Reading the interface of a minibinder against NatK

The starting design is a 68-residue minibinder set against the histidine kinase domain of NatK, a sensor kinase from Bacillus subtilis. Its second strand pairs with a target strand, while its first helix rests on a largely hydrophobic patch nearby. All structures and binding outcomes here are computed predictions, not measurements.

Target sequence: RNHDTMKHITAIKSAQPKADTQAYIQNWADQYSQYDRFLKGENAYVAGVLYDFLEKARASNVSVSLHMHTPLSSLPFSPADQVSLVGNILENALDSAAEAREKAEIKLETSLRSGLYVLTCENSTPGMDPKVLDTIYQSFGRSTKNGAHEGMGTYIIQKLVKGAFGRLDFTYRHPIFRLEIKIPFQK

Starting binder sequence: MEDWVLIIFYRGENEKKRYIEFTLRIDSKEAVERVMKAFKKFVKKFGLNPGEYSYEIMTYSEYKRLYM

Predicted starting complex, target first:
């Protein structure tokens, strides 16, 4: 359910629809269109990640602010690596913000600055020092023990940023956790 | 209250200089020490080379003076 969502809707319409199928198609089209302003200009893979994130944030009553002065698709990675990086950043932020009790918020900003692609993500937290540690090194895989492959988020983020000769800077000021990535960007 | 910084440096086996890979800034020395310990466990757990990483903990004032 990512970059081919509109193609799937078109294909389903050509079948012999029942009421259940038509409602399903309309719900997909309605939800996708409401996010169009944030998805426009992104490749299909990144757009799928953003769509999934926005739906999960809405379902969890997490407020999202997006200030993308440059597309996420401009990150100096393959589309697959863009999805891995962005997906893990947003999943970590959402997991933490969904546990916040007062103002569950996520703010994502991207920009180009002095030869760097700069991405910042701030999220609400449930607010304790142990929670900060969990946020930084918690991955979905850690909660399922040593053998889990799901959600090695912080490791994946670190590996991708390191491979691009970038830098990660984390700041915690109760109750907000901030991640900043700076990656050399040419052209 | 003063902020503390954990700095994690990386230097590959074929590299002459170490580089700052990431930092953590927070108003608790205990928190940066705990994150450092957790990161060391993470390195071993996921088969990364511990010898490629080094660590410094200092106040944010010291960090600005040395690494700004």
């Amino acid at each position: 359910r990512n970059h081919d969502t509109m193609k799937h809707i078109t294909a389903i319409k050509s079948a012999q629809p029942k009421a259940d199928t038509q409602a399903y198609i309309q719900n997909w089209a309605d939800q996708y269109s409401q996010y169009d302003r944030f998805l426009k200009g992104e490749n299909a893979y990144v757009a799928g990640v953003l769509y999934d994130f926005l739906e999960k944030a809405r379902a969890s009553n997490v407020s999202v602010s997006l200030h993308m002065h440059t597309p996420l698709s401009s990150l100096p990675f393959s589309p697959a690596d863009q999805v891995s990086l962005v997906g893990n950043i947003l999943e970590n932020a959402l997991d933490s913000a969904a546990e916040a009790r007062e103002k569950a918020e996520i703010k994502l900003e991207t920009s180009l600055r002095s030869g760097l692609y700069v991405l910042t993500c701030e999220n609400s937290t449930p607010g304790m020092d142990p929670k900060v540690l969990d946020t930084i090194y918690q991955s979905f895989g850690r909660s399922t023990k040593n053998g889990a492959h799901e959600g090695m988020g912080t490791y994946i983020i670190q590996k991708l940023v390191k491979g691009a000769f970038g830098r990660l800077d984390f700041t915690y000021r109760h109750p907000i956790f901030r991640l900043e990535i700076k990656i050399p960007f040419q052209k | 209250m003063e902020d503390w910084v954990l700095i994690i440096f990386y230097r590959g086996e074929n590299e002459k200089k170490r580089y700052i890979e990431f930092t953590l800034r927070i108003d608790s020395k205990e928190a940066v020490e705990r994150v450092m310990k957790a990161f060391k466990k993470f390195v071993k757990k996921f088969g990364l080379n511990p010898g490629e990483y080094s660590y410094e903990i200092m106040t944010y004032s010291e960090y600005k003076r040395l690494y700004m």

Binder residues Glu21, Thr23 and Arg25 make the strand pairing through backbone hydrogen bonds to target Leu168, Phe170 and Tyr172. Each step alters the reference, meaning the best design so far, and is compared with it.

1. Is the Tyr19Arg variant going to bind the target worse? No, it is predicted to bind better, and it becomes the reference. Tyr19, on the binder's second strand, has no steady partner, whereas arginine lies against target Phe165, plausibly because its long, cationic side chain suits an aromatic ring. The binder also shifts, bringing its Phe22 and Phe39 onto target Phe140, so the gain may not be purely local.

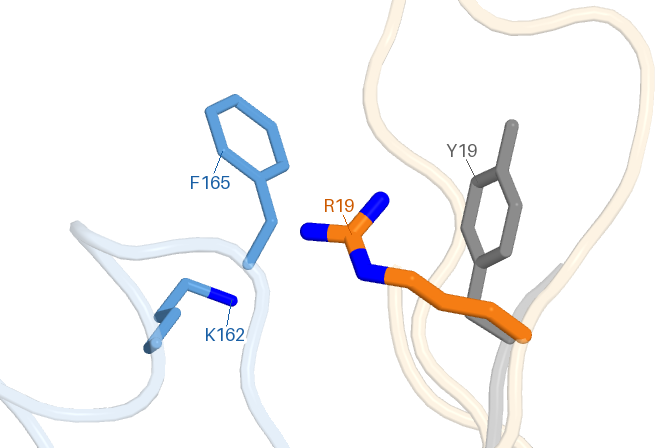
Tyr19Arg is shown with the old side chain in gray, the new one in orange, and target Lys162 and Phe165 in blue. Here and below, any dashes link polar atoms that lie close in one sampled model; some don't hold up in repeat predictions, and the text doesn't count them.

2. Does Asp27Ile disrupt the binder's association with the target? Yes, predicted association suffers badly. Asp27, in a binder loop, only grazes target Tyr172, yet the variant cannot be placed reliably. That faint contact does not explain the loss.

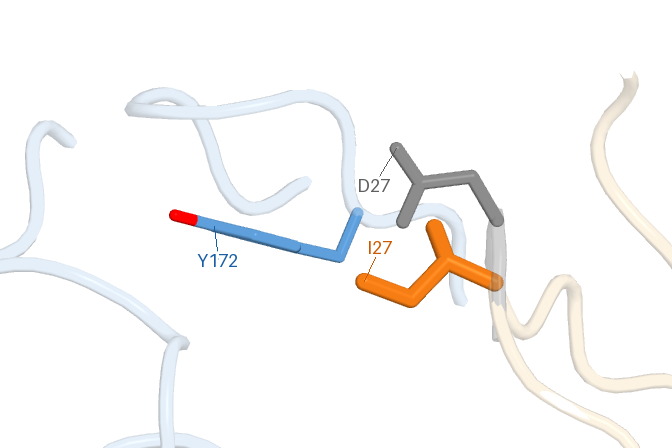
Asp27Ile is overlaid on the reference pose beside target Tyr172.

3. What does Ala31Thr do to the strength of the complex? It greatly weakens the modelled complex. Ala31, in the binder's first helix, just brushes target Leu133, and with threonine no dependable pose emerges. A hydroxyl group may be unwelcome beside this hydrophobic neighbor.

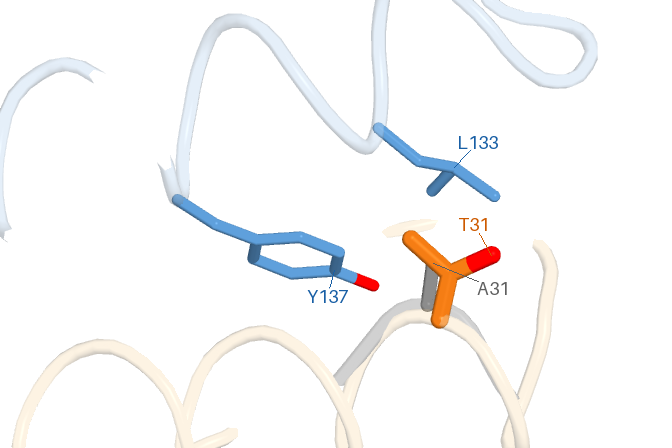
Ala31Thr is overlaid on the reference pose near target Leu133 and Tyr137.

4. How, does Arg19Leu + Ala38Ile change binding? It sharply erodes predicted binding. Leu19 gives up arginine's contact with target Phe165, while helix position 38 touches target Tyr137 as before. Hydrogen bonds from binder Glu21 to target Leu168 and from binder Tyr53 to target Lys162 also vanish. Either substitution could be responsible.

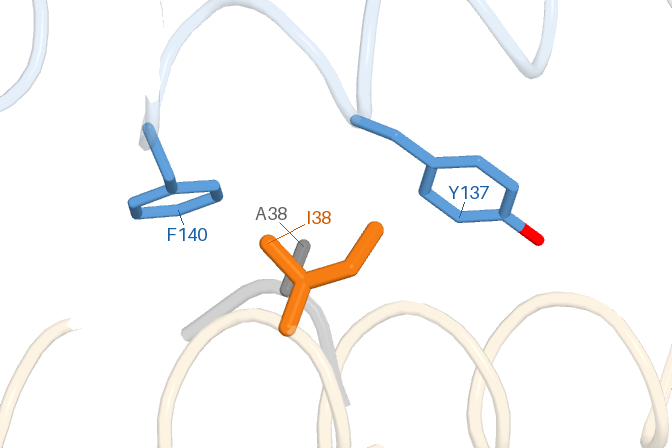
Ala38Ile is shown with target Tyr137 and Phe140.

5. Would Phe39Tyr make this binder worse or better? Neither, by prediction, so the reference keeps Phe39. Both rings reach from the first helix to target Phe140. Tyrosine adds packing and a hydrogen bond with target Gln158, which perhaps only repay the cost of taking its hydroxyl out of water.

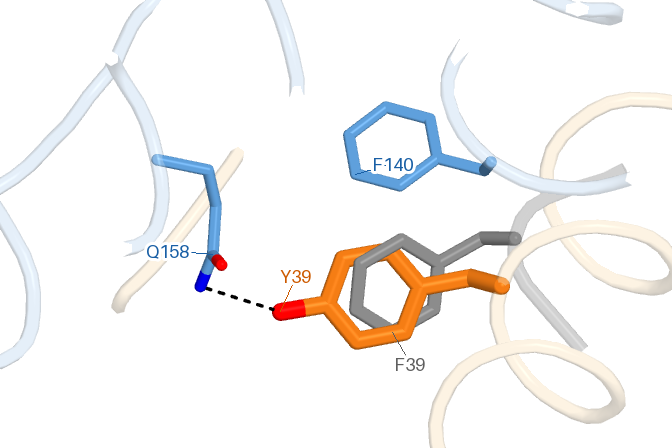
Phe39Tyr is shown with target Phe140 and Gln158.

6. Is the Phe22His + Tyr63Ala variant going to bind worse? Yes, it is predicted to be far worse. In the reference, strand residue Phe22 nestles against target Phe140 and Phe170, and Tyr63, on the second helix, hydrogen-bonds to target Arg167. The variant has no trustworthy placement. Histidine is more polar and alanine cannot make that bond, so both may contribute.

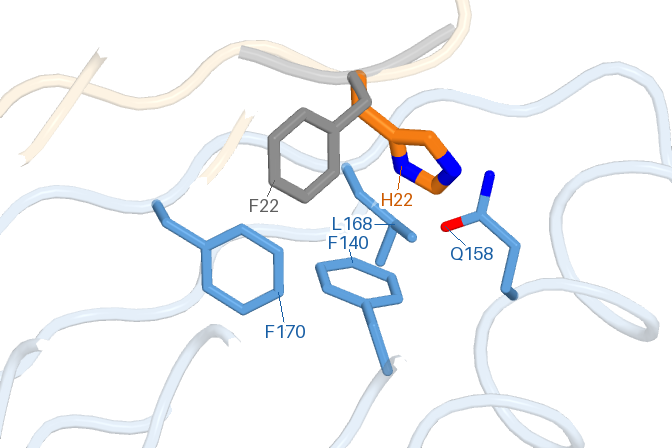
Phe22His is overlaid on the reference pose among target Phe140, Gln158, Leu168 and Phe170.

7. Does Asp3Gln + Glu21Asp disrupt association? Yes, severely, according to the prediction. Binder loop residue Asp3 forms a salt bridge with target Arg173, and strand residue Glu21 forms one with target Lys162. Removing the first charge and shortening the second side chain could compromise both, but the variant's pose is too uncertain to tell.

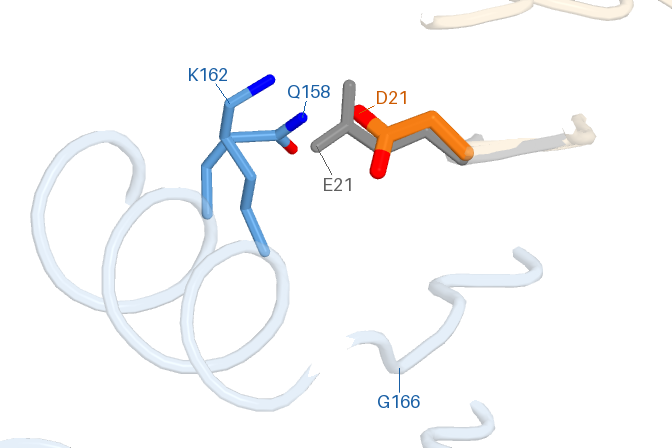
Glu21Asp is overlaid on the reference pose near target Gln158, Lys162 and Gly166.

8. What does Arg25Glu do to the strength of the complex? It is expected to weaken it greatly. Binder Arg25 sits near the like-charged target Arg173, so reversing its charge looks attractive. However, it also rests on target Thr171 and shares in the strand pairing. The variant docks differently, with Glu25 merely skimming target Lys40, which suggests that arginine's packing matters more than the repulsion.

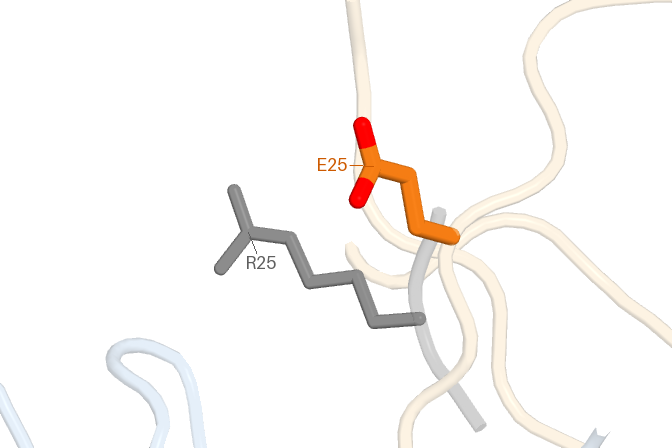
Arg25Glu is shown with the earlier binder overlaid on the new pose and no target residue close enough to draw.

9. How does Arg34Val + Val35Tyr change binding? Computed binding falls steeply. On the binder's first helix, Arg34 forms a salt bridge with target Asp134 and a hydrogen bond with Tyr137, while Val35 fits against target Ile136 and Phe140. No convincing pose remains. Lost polar bonds, crowding by tyrosine, or both could account for this.

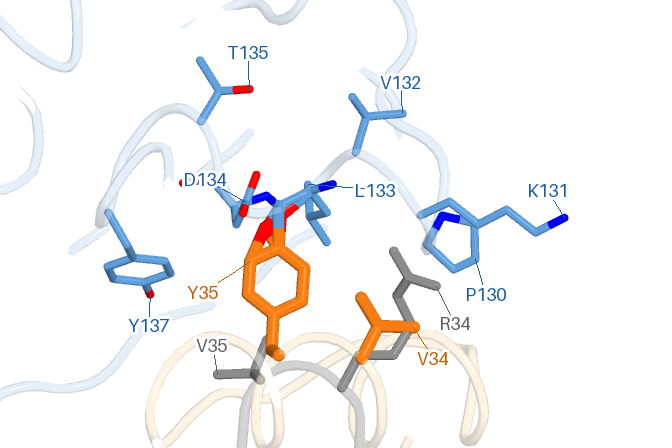
Arg34Val + Val35Tyr is shown near target residues including Leu133, Asp134 and Tyr137.

10. Would Ile20Asp make this binder worse or better? Much worse, the prediction says. Ile20, on the pairing strand, leans on target Arg167. Aspartate might seem a natural partner for arginine, but the variant finds no settled position, suggesting that the nonpolar fit counts for more than an opposite charge.

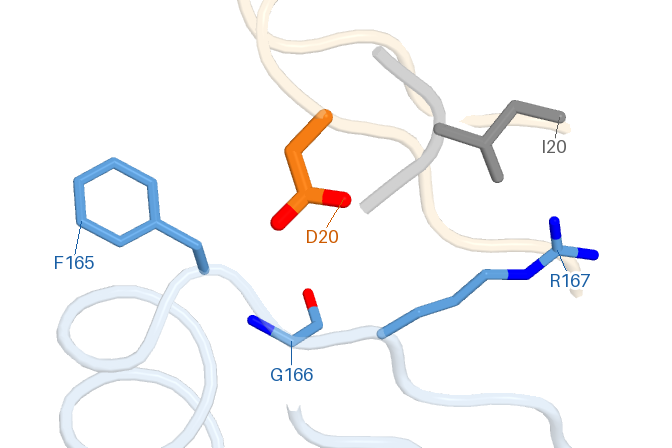
Ile20Asp is overlaid on the reference pose near target Phe165, Gly166 and Arg167.

11. Is the Phe22Met variant going to bind worse? No, predicted binding improves, and this becomes the reference. Methionine keeps the contacts with target Phe140 and Phe170 and adds Gln158 and Leu168, probably because a flexible hydrophobic chain adapts well to this pocket. Binder Arg34, Phe42 and Lys45 gain contacts with target Leu133, Thr154 and Glu150 respectively, although binder Glu21 loses its salt bridge.

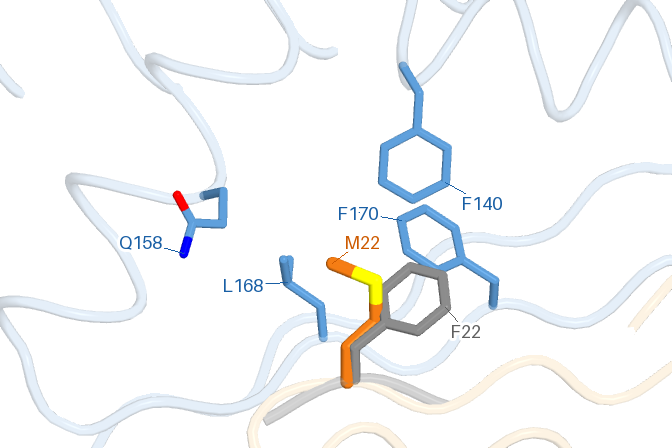
Phe22Met is shown among target Phe140, Gln158, Leu168 and Phe170.

12. Does Lys45Arg disrupt association? Yes, modelled association is strongly disrupted. Lys45, on the binder's first helix, hydrogen-bonds to the backbone of target Glu150. Arginine preserves the charge but leaves the pose in doubt, so its broader tip may not suit the same geometry.

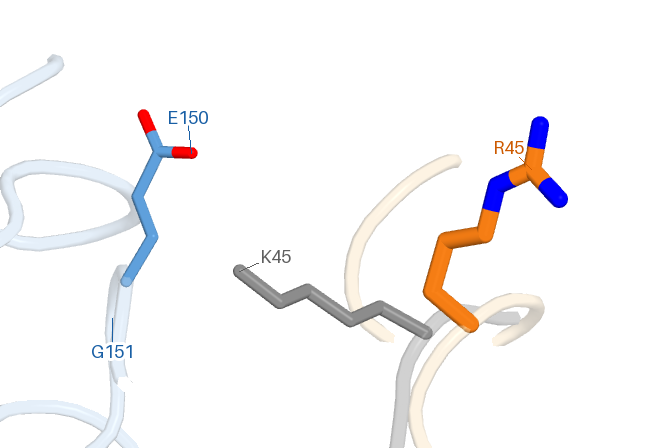
Lys45Arg is overlaid on the reference pose beside target Glu150 and Gly151.

13. What does Ile20Val do to the strength of the complex? It makes the predicted complex far weaker. Valine is just one carbon smaller than the isoleucine lying against target Arg167, yet no reliable arrangement is found. Lost reach may matter, though this contact hardly explains so large an effect.

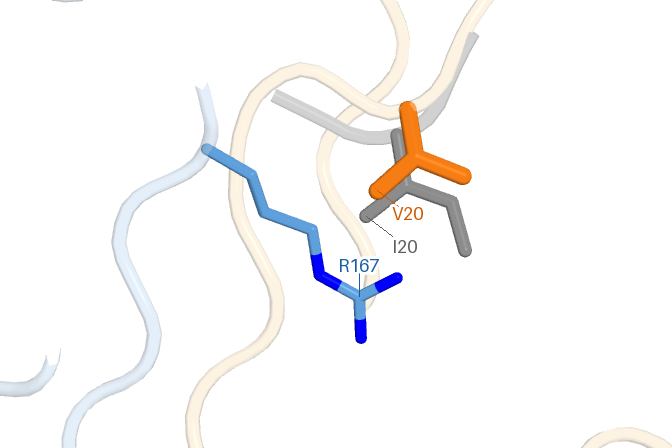
Ile20Val is overlaid on the reference pose beside target Arg167.

14. How does Asp27Tyr change binding? It erodes predicted binding heavily. In the current reference, binder Asp27 forms a salt bridge with target Arg173. Neutral, bulky tyrosine cannot replace it, and the variant's placement is unresolved. Together with step 2, this suggests that the loop depends on aspartate's charge or shape.

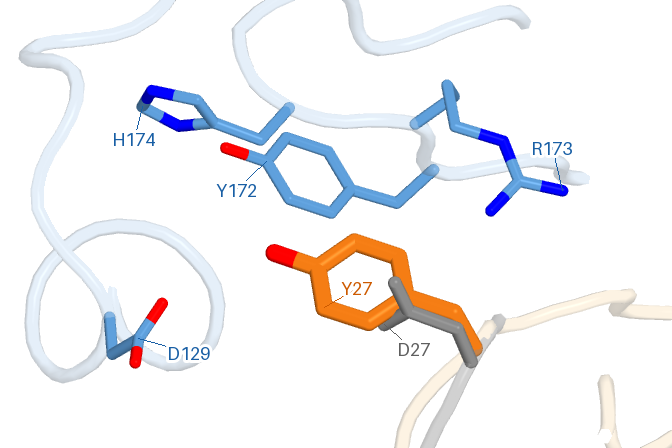
Asp27Tyr is overlaid on the reference pose near target Asp129, Tyr172, Arg173 and His174.

15. Would Arg19Ser make this binder worse or better? It is computed to be far worse. Serine seems too short to reach target Phe165 as arginine does. The binder shifts, and the helix contacts gained in step 11 disappear, suggesting that Arg19 helps position the wider interface.

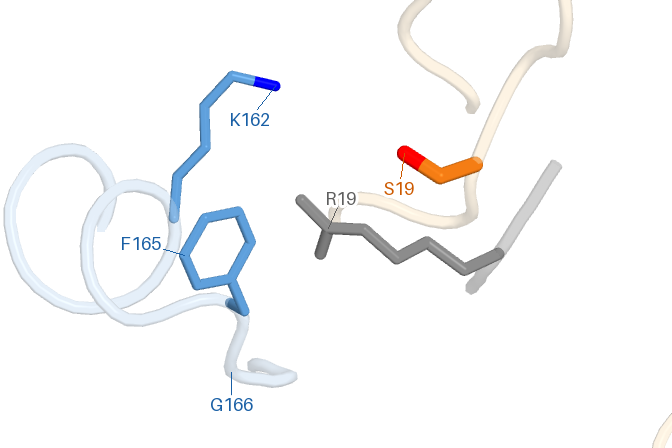
Arg19Ser is shown with target Lys162, Phe165 and Gly166.

16. Is the Ile20Trp variant going to bind worse? Yes, by a wide predicted margin. Tryptophan still touches target Arg167, but the binder moves, losing the hydrogen bonds from its Glu21 and Lys45 to the backbone of target Leu168 and Glu150. The large ring may pry at the strand pairing.

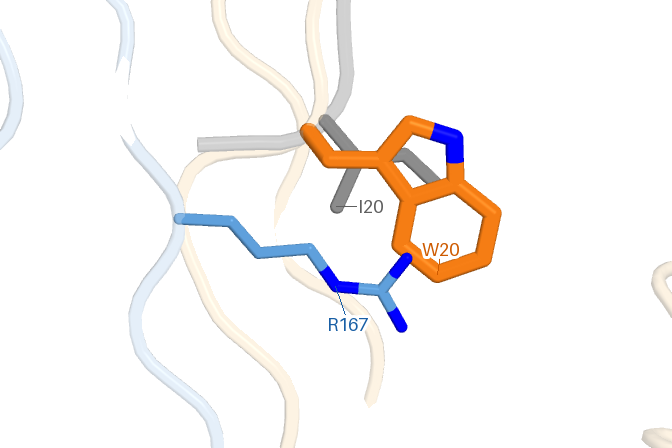
Ile20Trp is shown beside target Arg167.

17. Does Glu21Phe + Ala31Ile disrupt association? No, predicted association is promoted, and both substitutions are kept. Glu21 hydrogen-bonds to target Gln158 and touches Lys162; phenylalanine instead spreads across Gln158, Val161, Lys162 and Leu168 while preserving the backbone pairing. Ile31 settles against target Leu133, which alanine scarcely reaches, and binder Ile8 and Leu24 gain contact with target Phe140. Added hydrophobic packing probably helps, but neither substitution can be credited alone.

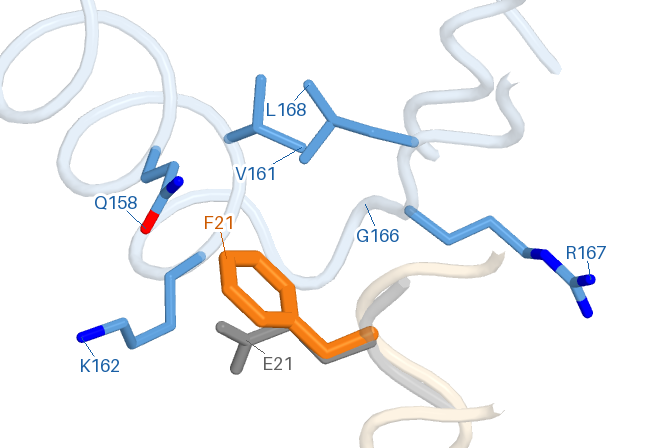
Glu21Phe is shown among target residues including Gln158, Val161, Lys162 and Leu168.

The best design overall comes from step 17. It carries Tyr19Arg + Glu21Phe + Phe22Met + Ala31Ile, has a confidently modelled interface, and is predicted to bind far better than the start.

Final binder sequence: MEDWVLIIFYRGENEKKRRIFMTLRIDSKEIVERVMKAFKKFVKKFGLNPGEYSYEIMTYSEYKRLYM

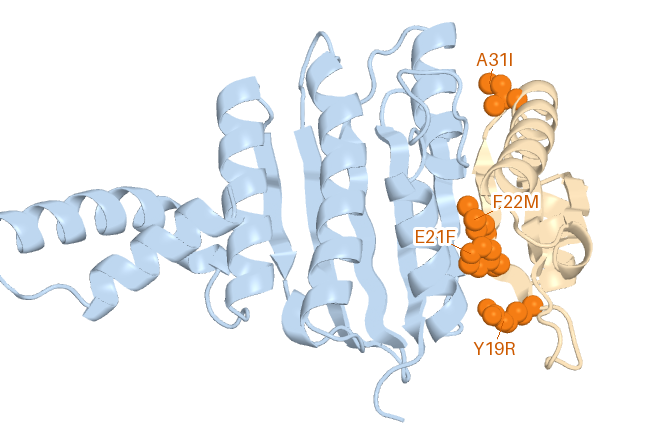
The final complex is shown with the target in pale blue, the binder in pale orange, and side chains that differ from the start as orange spheres.

Against this target, the predictions favor a binder strand whose positions 21, 23 and 25 pair with target Leu168, Phe170 and Tyr172. Along that strand they prefer arginine at 19 against target Phe165, isoleucine at 20 against target Arg167, flexible methionine at 22 by target Phe140 and Phe170, and arginine at 25. Hydrophobic Phe21 and Ile31 are favored as a pair. The binder's first helix covers target Leu133, Tyr137, Phe140 and Tyr155 with mostly nonpolar side chains, accepts phenylalanine or tyrosine at 39, and does better with lysine than arginine at 45.

The predictions argue against serine at binder position 19, a smaller, bulkier or acidic residue at 20, charge reversal at 25, hydrophobic replacements for Asp27, and threonine at 31. Neither a conservative swap nor an apparently complementary charge is a safe bet on this surface.